An arginine at the end of a helix marks one side of the binding site on this target, an XRE family transcriptional regulator from Bacillota. Near it lie leucines, a methionine, several glutamates and a loop bearing an asparagine. The binder is a nanobody (VHH) of 118 residues.

Target sequence, possibly one domain of the protein: MPLKFTVRLKQILFERGMTQKELVELTGLRPAAISEFANNRRSVINTEHLVRVAEALNIKDISELIRFEEVKQ

Starting design: EVQLVESGGGLVQPGGSLRLSCTASGMSLDNYNMGWYRQAPGNQRELAATIFNFGSTNYADSVKGRFTISRDKNTVYLQMNSLKPEDTAVYYCHLLLLNSGGRYDHYWGQGTQVTVSS

Residues are numbered sequentially along each chain, not by an antibody scheme. All structures and outcomes here are computed predictions, not laboratory measurements. Each round edits the working design, meaning the best so far, and is compared with it.

## Round 1: F54Y

F54Y, in CDR2, gives a poorer predicted binder and is not kept. The phenylalanine rests against target E55, N58, I59 and K60, whereas the tyrosine retains only K60. The backbone hydrogen bond from binder G102 to target R16 also disappears. The added hydroxyl may be hard to accommodate against this stretch of the target, displacing the ring.

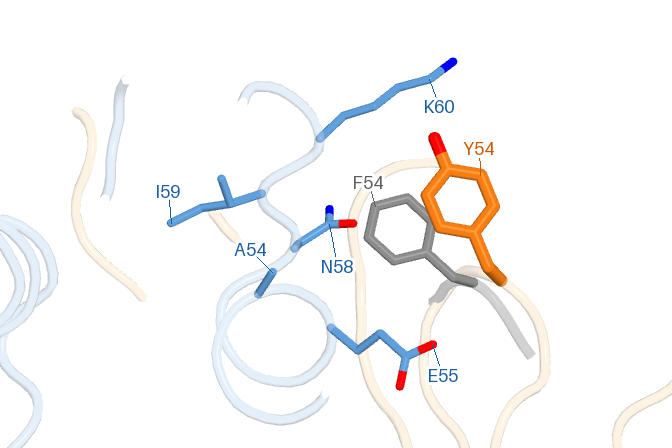
F54Y, with the old side chain in gray, the new one in orange and target residues, including E55, N58, I59 and K60, in blue. The close-ups each come from a single predicted structure, whose polar contacts are dashed; the discussion ignores those that don't recur across predictions.

## Round 2: Y104W

With Y104W in CDR3, the variant scores below the working design and is dropped. Y104 pairs its backbone with that of target R16, lies against R16, M18 and L57, and hydrogen bonds to the backbone of A56 and L57. Tryptophan keeps the pairing and packing and reaches target N58, but lacks the bonds to A56 and L57. Binder L47, G102 and R103 also lose their hydrogen bonds to the target, suggesting that the larger ring shifts the surrounding interface.

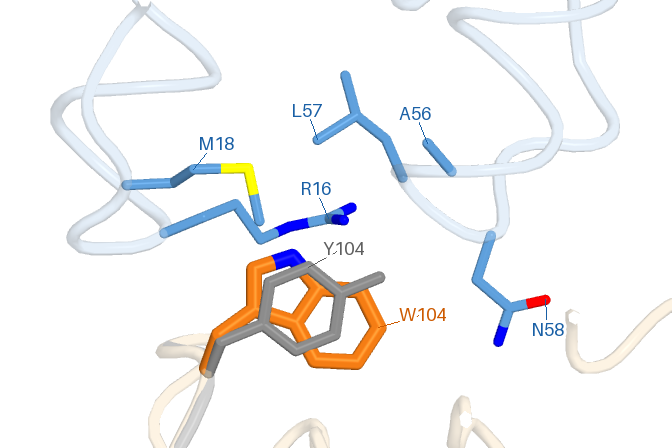
Y104W with target R16, M18, A56, L57 and N58.

## Round 3: S56H

The CDR2 edit S56H scores far below the working design, so serine stays. S56 hydrogen bonds to target E55, while the histidine variant cannot be placed reliably on the target. An imidazole ring may be too bulky where a small hydroxyl meets the glutamate, although there is no dependable structure to confirm this.

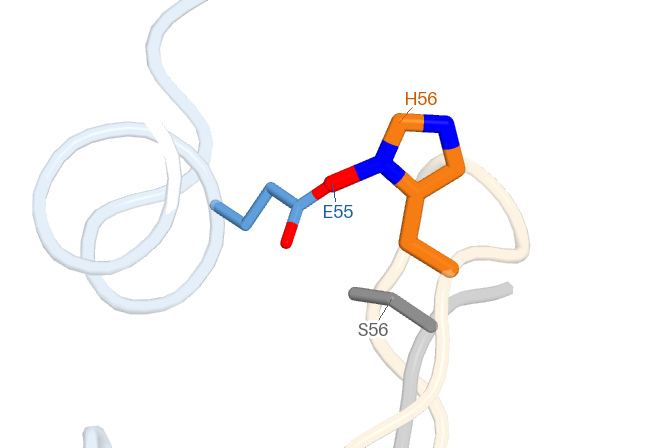
S56H beside target E55.

## Round 4: F52Y

F52Y, also in CDR2, makes a poorer predicted binder and is set aside. F52 sits against target L26, E55 and A56. Tyrosine trades the packing against L26 for a hydrogen bond to its backbone. In CDR3, Y104 gains a bond to target R16 but loses the one to A56, and G102 and R103 lose theirs to R16 and F14. Nonpolar contact with the leucine seems to suit this spot better than an added polar link.

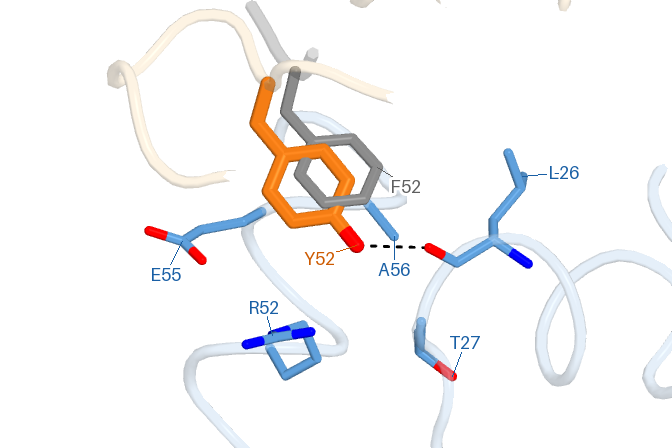
F52Y among target L26, T27, R52, E55 and A56.

## Round 5: F54W

The F54W variant is a far poorer predicted binder and is discarded. In place of the phenylalanine's fit against target E55 and the N58 to K60 loop, no trustworthy arrangement of the complex emerges. Together with round 1, this suggests little room for anything larger than phenylalanine.

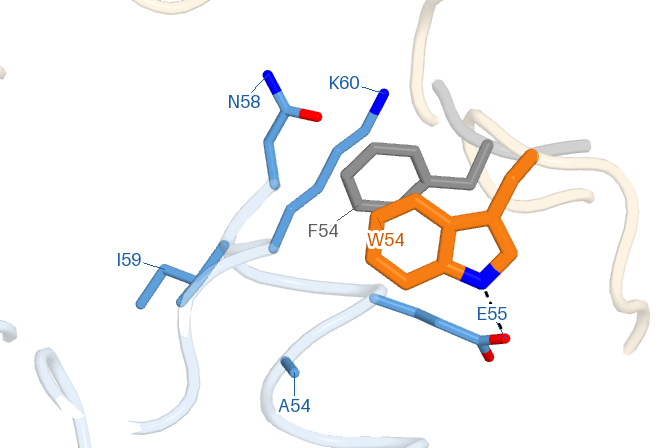
F54W with target A54, E55, N58, I59 and K60.

## Round 6: S56N

S56N scores below the working design and is not carried forward. Asparagine preserves the hydrogen bond to target E55 and adds packing against it, but binder G102 loses its backbone bond to target R16. The local contacts do not explain the decline. Possibly the longer side chain nudges the binder out of position.

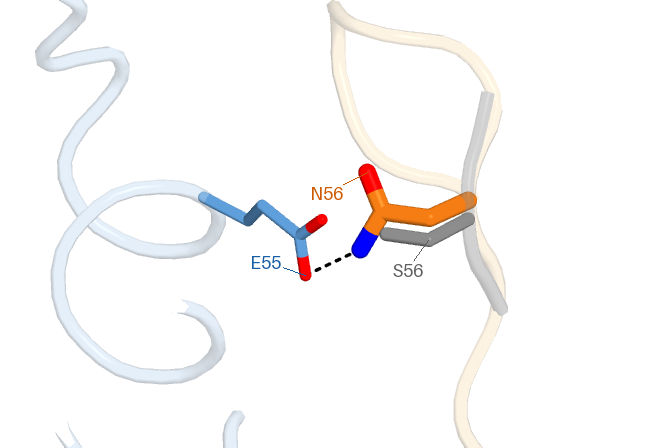
S56N next to target E55.

## Round 7: N33G

In CDR1, N33G yields a far poorer predicted binder, and asparagine is retained. N33 hydrogen bonds to the backbone of target A56, near the end of a helix, and with glycine the binder's placement becomes uncertain. Carbonyls at helix ends often lack partners within the helix, so the amide may serve as an anchor. Glycine could also loosen the binder's own backbone.

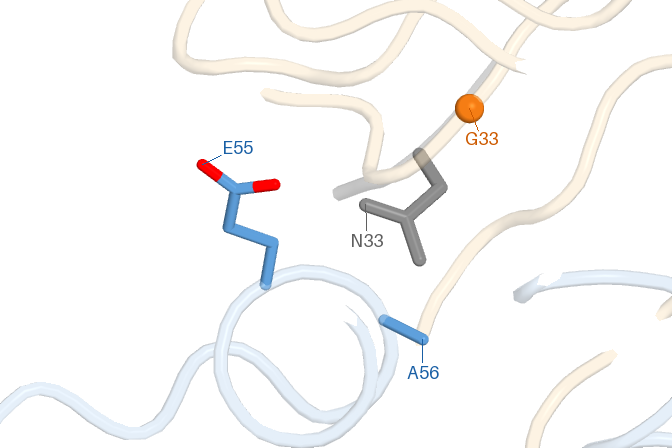
N33G near target E55 and A56.

## Round 8: N31Q

Another CDR1 edit, N31Q, scores below the working design, which remains the starting sequence. N31 touches target N58 and hydrogen bonds to it, whereas glutamine makes no consistent contact with the target. Both carry an amide, so the extra length and flexibility are the likely cause.

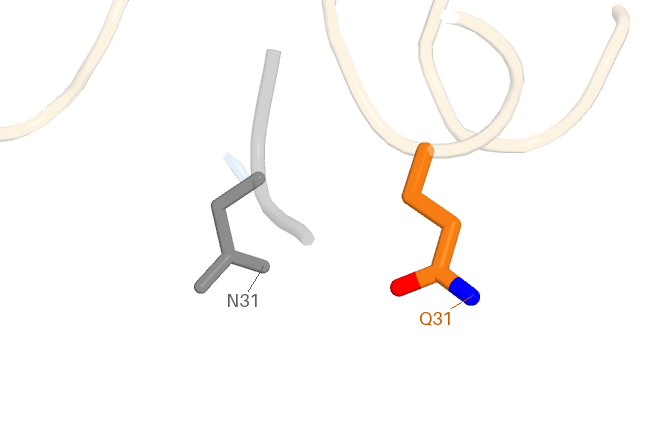
N31Q, with the old binder laid onto the new pose and no target residue close enough to be drawn.

## Round 9: Y104F

Y104F gives a better predicted binder and becomes part of the working design. Phenylalanine keeps the backbone pairing with target R16 and the packing against R16, M18 and L57, and it adds contact with target N58. The hydrogen bonds to target A56 and L57 go with the hydroxyl. Target N58 also changes partners, gaining a hydrogen bond from binder N33 while losing its bond to N31 and its bond and packing with N53.

Tryptophan forfeits the same bonds to A56 and L57 yet fares worse. The position therefore appears to depend on a ring of suitable size more than on the hydroxyl.

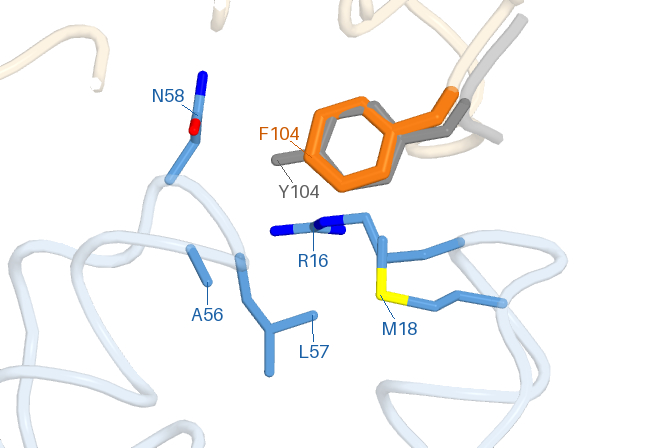
Y104F with target R16, M18, A56, L57 and N58.

## Round 10: H106R

Adding H106R in CDR3 produces a variant that scores above the working design, and the edit is carried forward with Y104F. Histidine only grazes target E22. Arginine forms a salt bridge with it and a hydrogen bond to the backbone of target G17. Its length and positive charge probably let it engage a carboxylate and a loop carbonyl that the shorter, mostly neutral histidine cannot use.

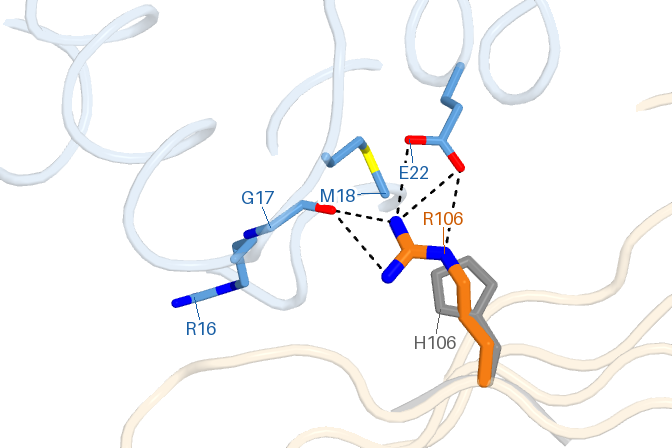
H106R among target R16, G17, M18 and E22.

## Round 11: Y32S

Y32S, in CDR1, scores about level with the working design and is not adopted. Tyrosine and serine both make only glancing contact with target N58, so the ring seems to contribute little to the interface.

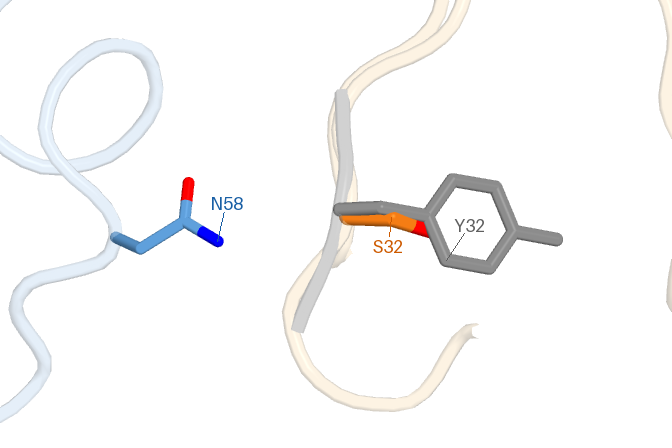
Y32S near target N58.

## Round 12: L96W

L96W, in CDR3, makes a far poorer predicted binder, and leucine stays. Both side chains lie against target L26, so the contacts alone do not account for the drop. One possibility is that the rigid indole crowds the space between the two proteins.

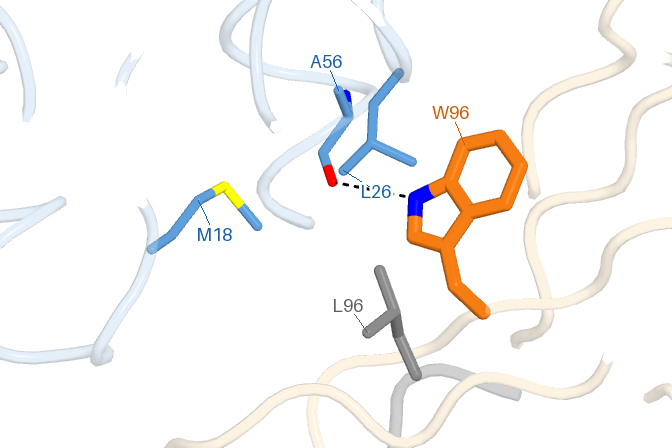
L96W with target M18, L26 and A56.

## Round 13: N53M

With N53M in CDR2, predicted binding is essentially unchanged, and the working design stands. N53 by now only brushes target N58, while methionine settles against it. The added contact may be too peripheral to matter.

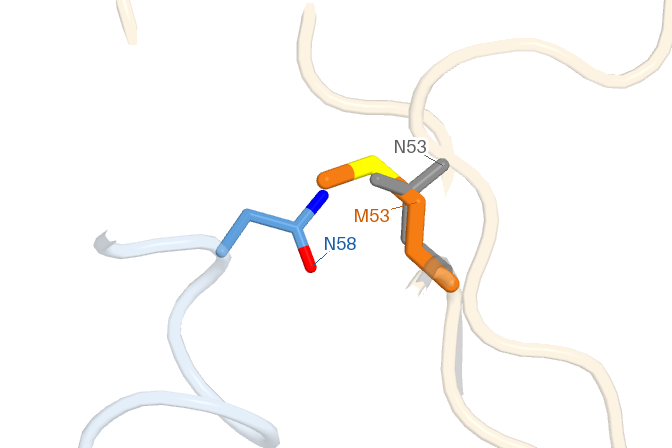
N53M beside target N58.

## Round 14: N58T

Editing the binder's own N58 in CDR2, N58T, gives a comparable predicted binder that is not taken forward. Threonine keeps the hydrogen bond to the backbone of target L26, packs against that leucine and bonds to target R52. The backbone of binder T57 also gains a bond to R52. These additions bring no clear benefit, perhaps because hydrogen bonds at a surface largely replace bonds to water.

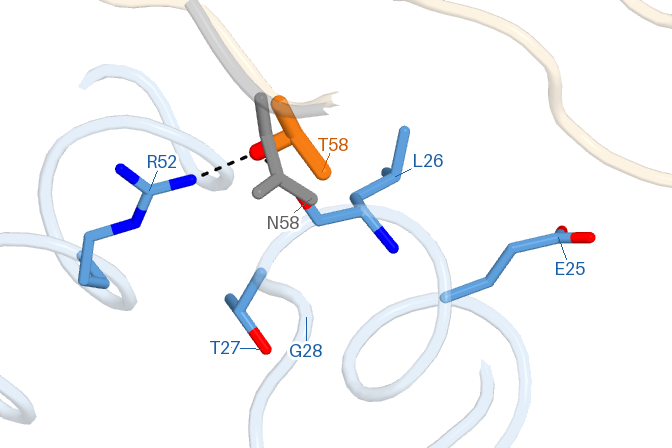
Binder edit N58T with target E25, L26, T27, G28 and R52.

## Round 15: L96Q

L96Q scores on a par with the working design, which keeps its leucine. Glutamine exchanges packing against target L26 for a hydrogen bond to target E22. Set beside L96W, this suggests that bulk matters more than polarity here.

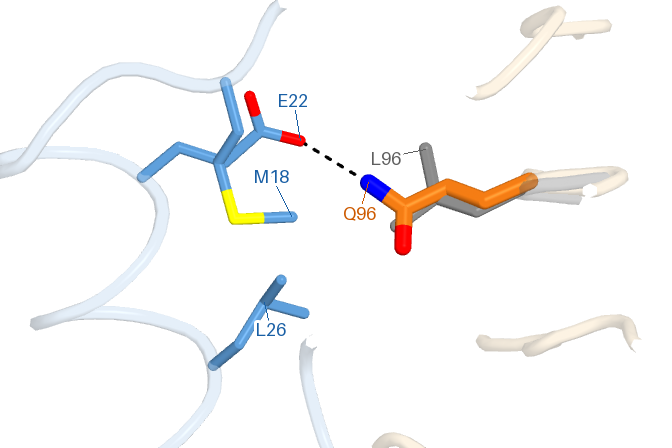
L96Q with target M18, E22 and L26.

## Round 16: F54M

The F54M variant is neither a clearly better nor a clearly poorer predicted binder, so phenylalanine remains. Methionine loses contact with target E55 but still lies along N58, I59 and K60. A flexible nonpolar chain can apparently follow this loop in a way that tyrosine and tryptophan do not.

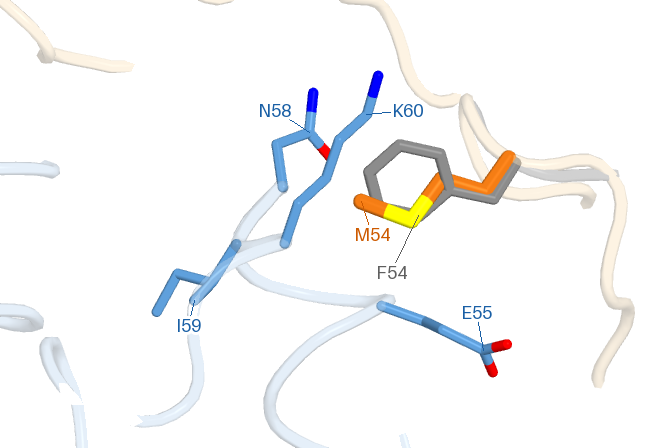
F54M with target E55, N58, I59 and K60.

## The final design and what the target favors

The best design overall is Y104F/H106R. It is a far better predicted binder than the start, and its interface is modelled with confidence.

Final sequence: EVQLVESGGGLVQPGGSLRLSCTASGMSLDNYNMGWYRQAPGNQRELAATIFNFGSTNYADSVKGRFTISRDKNTVYLQMNSLKPEDTAVYYCHLLLLNSGGRFDRYWGQGTQVTVSS

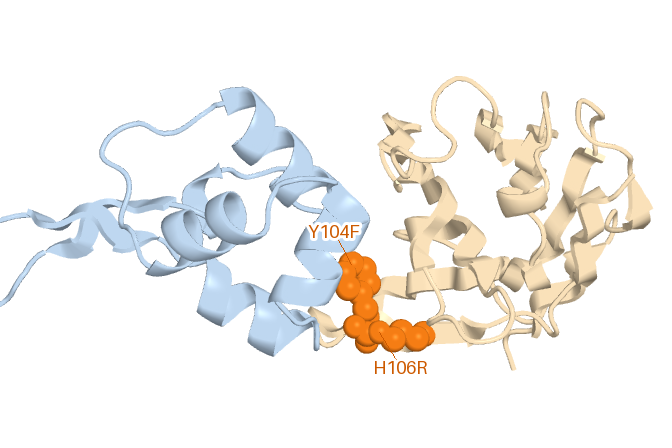
The whole final complex, with the target in pale blue, the binder in pale orange and the side chains of Y104F/H106R as orange spheres.

In CDR3, the predictions favor phenylalanine at binder position 104, lying against target R16, M18, L57 and N58 with its backbone paired to R16. They also favor arginine at 106, reaching target E22 and G17. Binder L98, G102 and R103 surround target R16, and framework Y37 and L47 meet target E25, although none of these positions is tested by an edit.

In the other loops, the predictions favor asparagine at 33 for the backbone of target A56, phenylalanine at 52 against target L26, and a small serine at 56 for target E55. Position 54 takes phenylalanine or methionine. Binder positions 32, 53 and 58 tolerate the replacements tried, and 96 accepts leucine or glutamine.

The predictions disfavor tryptophan at 54, 96 or 104, a ring hydroxyl at 52, 54 or 104, larger side chains at 31 or 56, and glycine at 33. Overall, this modelled surface rewards closely fitting nonpolar groups and a well-placed positive charge, and an extra hydrogen bond does not by itself make a better predicted binder.